Engineer: The target is a Cys-tRNA(Pro)/Cys-tRNA(Cys) deacylase from Anaerolineae, possibly just one domain of it: MAKKLNSMRLLEQHQVPYEAITYGEPDAFHDAQEVADIIGVPVSMVYKTLVVMPADNGKPCLALIAADRSLDLKRLAAVMGVKKAAMASHKEAEQQTGLKVGGISALALTHKNWAVYLDQPAVEEEHILVSAGQRGIQLRVPTTALIQIVKAKVADISTE

The starting design is an 83-residue minibinder: MSREGLTREERARVGLIRMIVRAVREGKDPQAAIEALFFAFGVSPKAQPAFRAKLEEHRDRLDDPELERILLEEFLRLYRESQ

How does it sit?

Analyst: Mainly on two helices. On binder helix 1, L16 and M19 pack against the target's V123, while R8 and R22 form salt bridges with its D156 and E126. On helix 2, A36 rests on target T144 and I147, and F39, A40 and F41 lie along target K151 to V154. All structures and outcomes here are computed estimates that experiments would have to confirm.

Engineer: With that design as the reference, is the binder worse after R8Q+L16W?

Analyst: Yes, it is predicted to bind far worse, with no reliable placement on the target. Glutamine lacks the charge R8 offers target D156, and tryptophan may be too large for L16's spot against target V123 and I147. Either could be responsible.

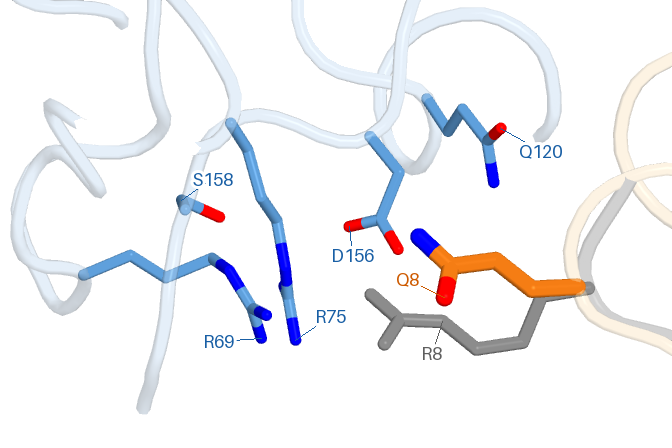
R8Q overlaid on the earlier pose near target R69, R75, Q120 and D156, with the old side chain gray, the new one orange and target residues blue. Here and below, any dashes link polar atoms that lie close in one sampled model; the text goes by what most predictions agree on, which may be fewer bonds.

Engineer: Imagine a mutant differing only by E9L+M19V. How does its affinity compare?

Analyst: Predicted affinity is much lower, and the pose becomes uncertain. Both sit on helix 1, where E9 only grazes target Q120 and M19 reaches target V123 and T144. Valine may be too short to replace methionine, but the mutations aren't separated.

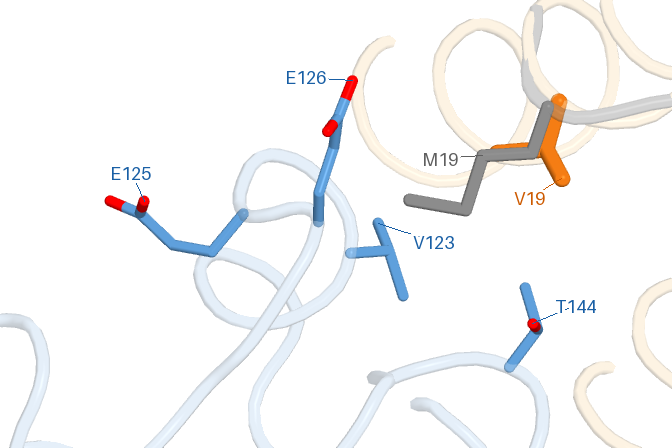
M19V with target V123, E125, E126 and T144.

Engineer: If we make A40G, does binding suffer?

Analyst: No, predicted binding improves, and this becomes the reference. Glycine keeps the backbone-to-backbone hydrogen bond with V154, on a target strand, while giving up alanine's packing there. Binder E35 also loses its hydrogen bond to target Q148. Those losses don't explain a gain, though removing the methyl may let the backbones settle together more comfortably.

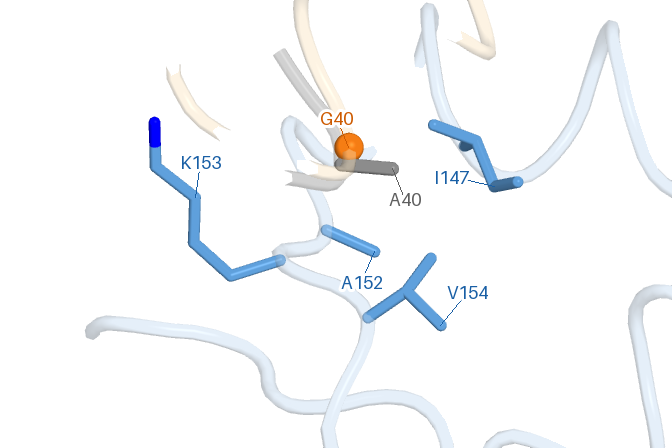
A40G with target I147, A152, K153 and V154.

Engineer: Would F39E strengthen the grip?

Analyst: No, the predicted grip is much weaker, and no dependable pose emerges. F39 lies against target K151, A152 and K153, and hydrogen-bonds to K153 through the backbone. Glutamate might seem suited to the lysines, but this site apparently needs nonpolar packing more than an opposite charge.

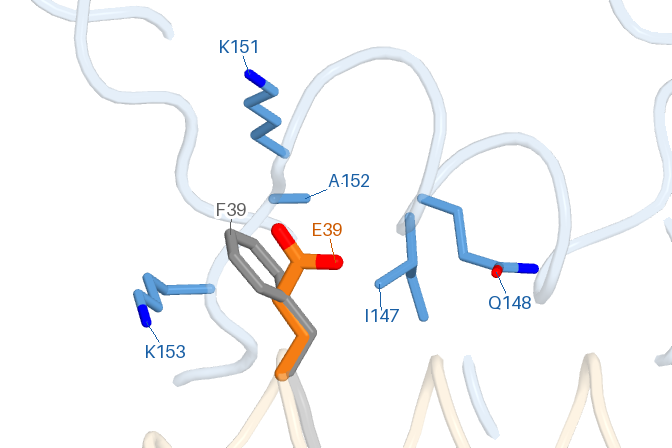
F39E overlaid on the earlier pose near target I147, Q148, K151, A152 and K153.

Engineer: If we make E26D, do we lose affinity?

Analyst: No, predicted affinity holds, and the reference stays. Neither acid at this helix 1 position keeps contact with the target, so shortening it probably matters little. Binder E35 regains its hydrogen bond to target Q148 without evident benefit.

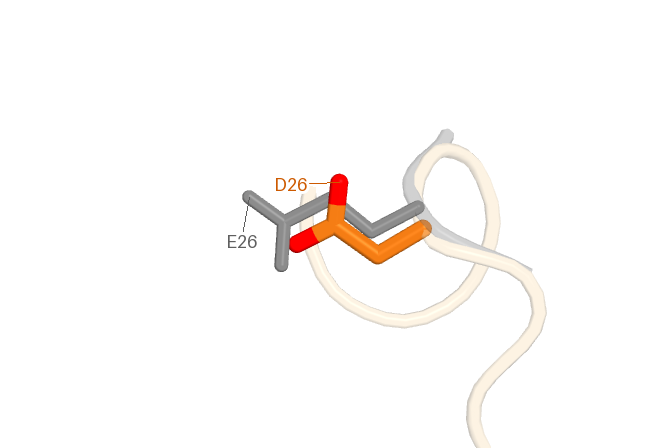
E26D, with no target residue close enough to draw.

Engineer: Can R22H+A36Y out-bind the reference?

Analyst: No, it is predicted to fall far short, with no settled binding mode. Histidine is shorter than R22 and mostly neutral, a poor partner for target E126. Tyrosine puts a large ring where A36 meets target T144 and I147. Lost charge, crowding or both could explain it.

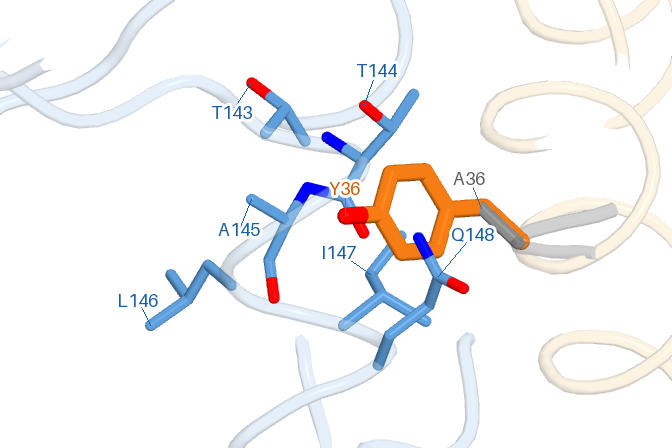
A36Y overlaid on the earlier pose near target T143 to Q148.

Engineer: Is the binder worse with A36Q alone?

Analyst: Yes, far worse in the prediction, again without a trustworthy pose. This isolates position 36. Alanine seems to let helix 2 lie close against the target helix carrying T144 and I147, leaving little room for a longer, polar side chain.

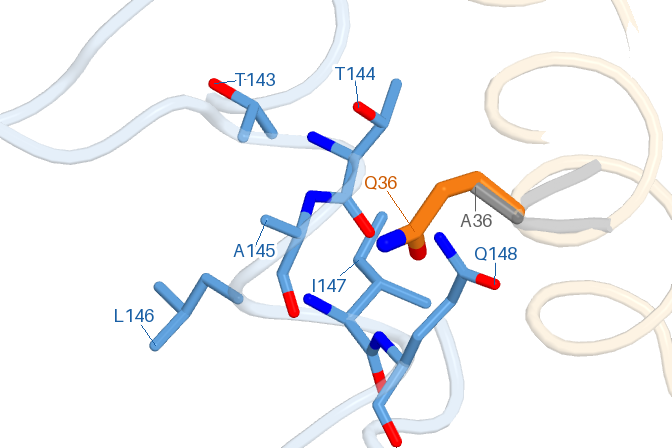
A36Q overlaid on the earlier pose near target T143 to Q148.

Engineer: How would affinity compare with G40V?

Analyst: It is expected to be much lower, and the binder can't be placed with confidence. Branched valine probably obstructs the backbone's approach to target V154. That fits the whole series here: glycine fares best, then alanine, then valine.

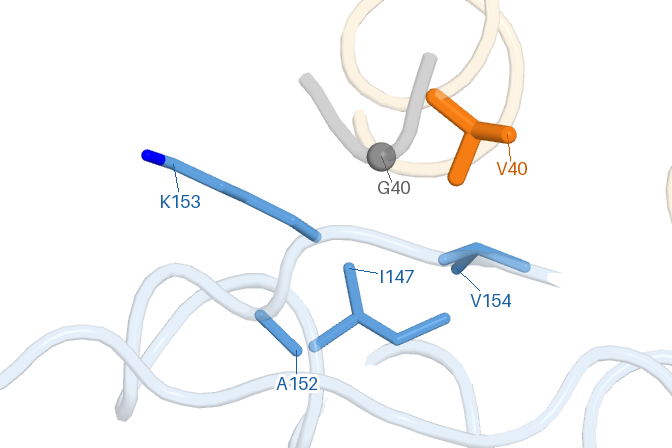
G40V with target I147, A152, K153 and V154.

Engineer: Would binding suffer with A12L+F41L?

Analyst: Yes, predicted binding suffers badly, and the pose is unresolved. A12 on helix 1 only brushes target Q120 and V123, while F41 on helix 2 packs against target V154. Leucine adds bulk at the first site and removes an aromatic ring at the second, and the damage can't be assigned to either.

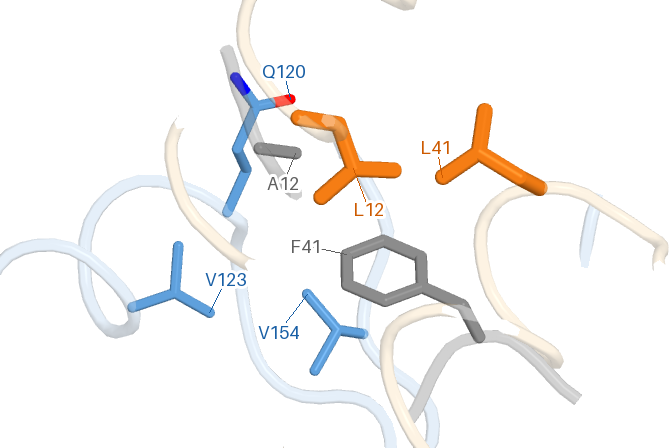
A12L+F41L with target Q120, V123 and V154.

Engineer: Does L16I tighten the grip?

Analyst: No, modelled binding stays roughly where it is, so we keep leucine. Isoleucine still meets target V123 but loses I147, and binder F39 loses its backbone hydrogen bond. Meanwhile binder R8 and A33 gain packing on target D156 and T144, which may compensate.

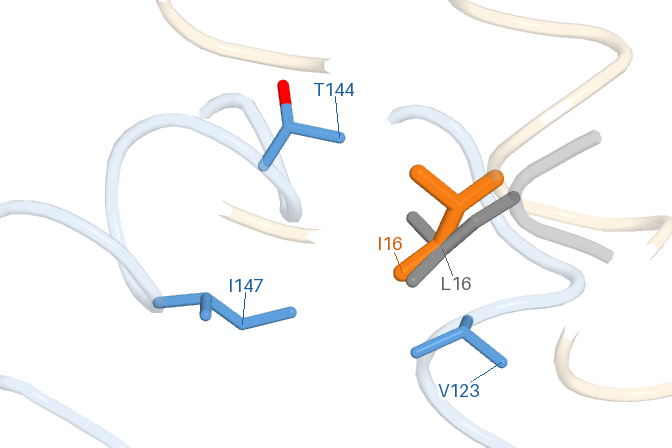
L16I with target V123, T144 and I147.

Engineer: Do we lose affinity with A12T+F39I?

Analyst: No, we gain a great deal of predicted affinity, and this mutant becomes the reference. T12 packs against target Q120, which alanine only skims. I39 keeps the K151 contact and the backbone bond to K153, but trades packing on A152 and K153 for the target helix's I147 and Q148. Binder R18 gains a salt bridge to target E124, while R22 loses its packing on E126. Both new side chains plausibly fit more snugly, though neither can take the credit alone.

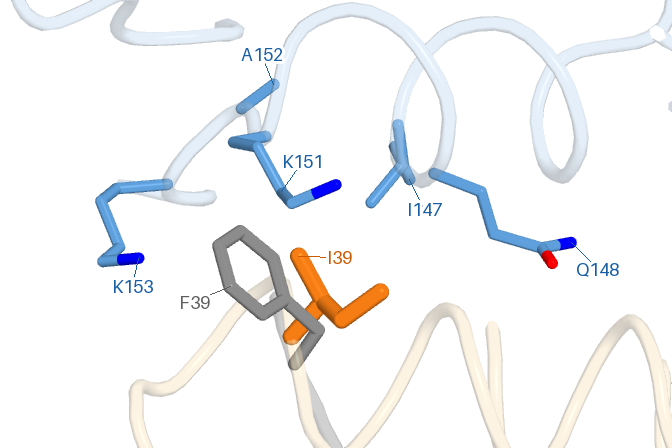
F39I with target I147, Q148, K151, A152 and K153.

Engineer: Can R22K out-bind that reference?

Analyst: No, the prediction is a tie, so arginine stays. Lysine keeps the salt bridge to E126, in a target loop, and adds packing against it. Either long, positive side chain seems to serve.

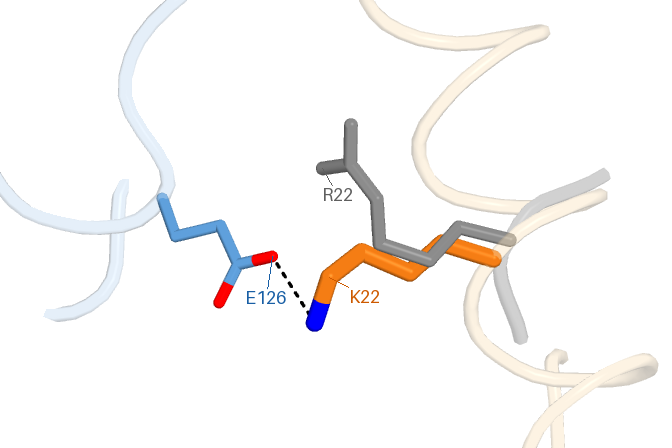
R22K with target E126.

Engineer: Is the binder worse after R8L+E35W?

Analyst: Yes, it is computed to be far worse, with no convincing pose. Leucine removes R8's possible repulsion from target R75, but also its salt bridge to D156. Tryptophan adds bulk where E35 on helix 2 meets target Q148. Both mutants lacking R8 fare badly, but each carries another mutation, so its importance is only suggested.

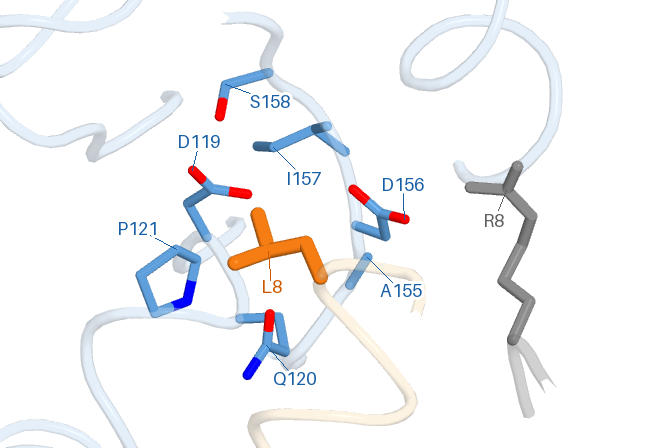
R8L overlaid on the earlier pose near target D119 to P121 and A155 to S158.

Engineer: Imagine G42D+D63N. How does affinity compare?

Analyst: Predicted affinity is much lower. Both are binder loop positions, and 63 has no lasting target contact either way. D42 forms a salt bridge with target K153, which glycine scarcely reaches. Elsewhere, binder R8 gains packing on target D156, E35 loses packing on target Q148, and E26 comes near the like-charged target E126. A new salt bridge evidently doesn't guarantee a better design.

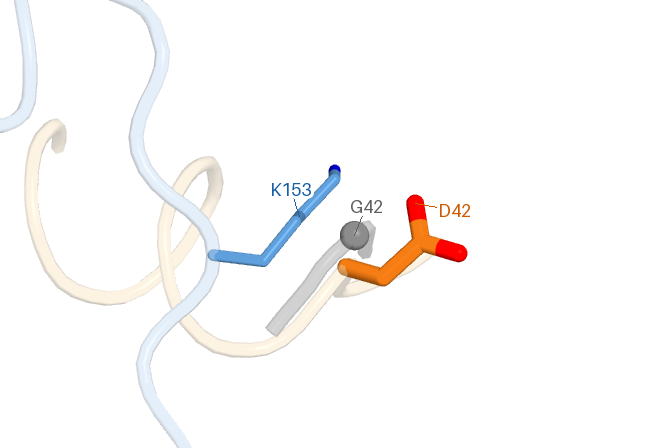
G42D with target K153.

Engineer: If we make T12I, does binding suffer?

Analyst: No, it is predicted to hold steady, and threonine stays. Isoleucine keeps the packing on target Q120 and adds D156, while binder R18 loses its bridge to target E124. Threonine's hydroxyl therefore looks dispensable, with either beta-branched residue fitting.

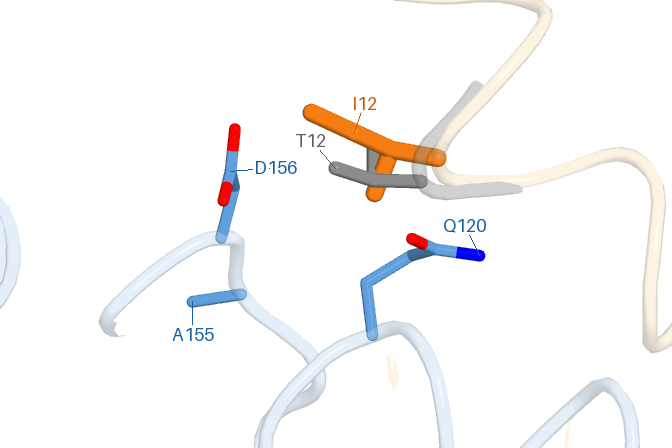
T12I with target Q120, A155 and D156.

Engineer: Would G42D by itself strengthen the grip?

Analyst: No, it greatly weakens the predicted grip, even without D63N. Here aspartate hardly reaches target K153. Binder M19 gains packing on target T143 and T144, but L16 loses I147 and R22 loses its bridge to E126. With or without a salt bridge, aspartate fares poorly, perhaps because the loop after helix 2 needs a backbone shape that favors glycine.

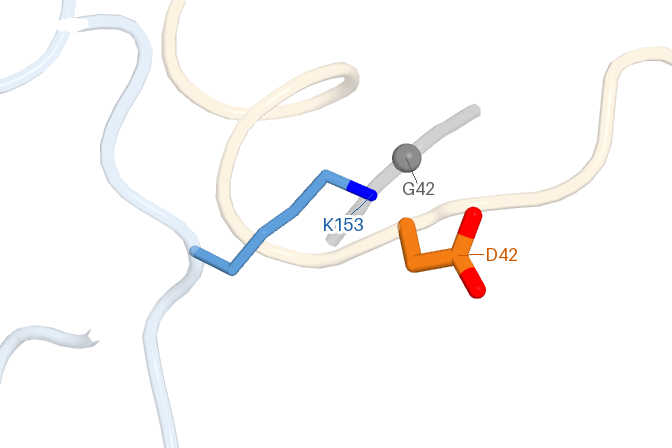
G42D with target K153.

Engineer: If we make E56A, do we lose affinity?

Analyst: Yes, predicted affinity falls sharply, although neither residue at this helix 3 position holds a target contact. Binder R8 gains packing on target D156, but L16's contact with I147, R18's bridge to E124 and A32's backbone bond to Q148 disappear. Local contacts don't explain this; E56 may help support the binder's fold.

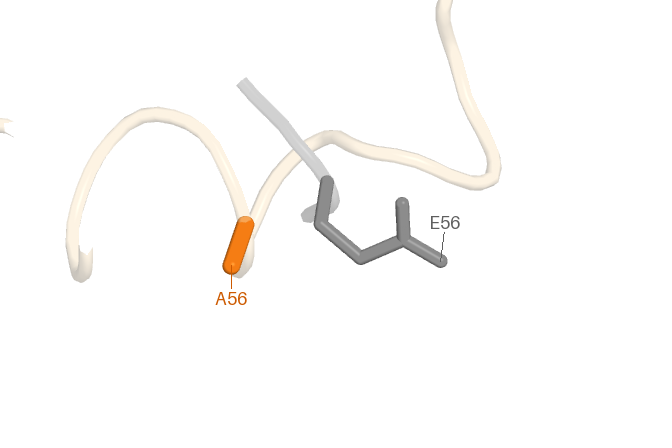
E56A, with no target residue close enough to draw.

Engineer: Which design comes out best overall?

Analyst: The one carrying A12T+F39I+A40G, with a confidently modelled interface and far better predicted binding than the start: MSREGLTREERTRVGLIRMIVRAVREGKDPQAAIEALFIGFGVSPKAQPAFRAKLEEHRDRLDDPELERILLEEFLRLYRESQ

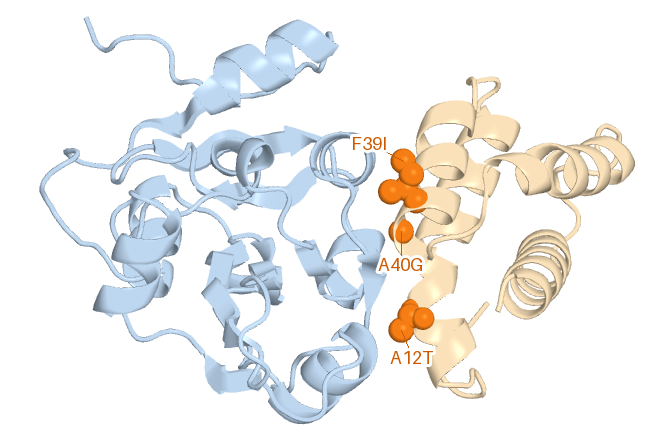
The final complex, with the target pale blue, the binder pale orange and side chains that differ from the start as orange spheres.

Engineer: What does this target want from a binder?

Analyst: The predictions favor a closely fitted nonpolar core. On helix 1, that means leucine or isoleucine at 16 against target V123, with M19 alongside and threonine or isoleucine at 12 against Q120. On helix 2, they favor small A36 against target T144 and I147, nonpolar I39 against I147, Q148 and K151, and glycine at 40 for the backbone bond to V154. F41 also packs on V154, though neither it nor M19 is tested alone.

Around that core, the best model pairs binder R8, R18 and R22 with target D156, E124 and E126, and lysine serves equally at 22. The predictions argue against extra bulk at 36 or 40, an acid at 39 or 42, and assuming that a residue away from the interface, such as E56, is free to change.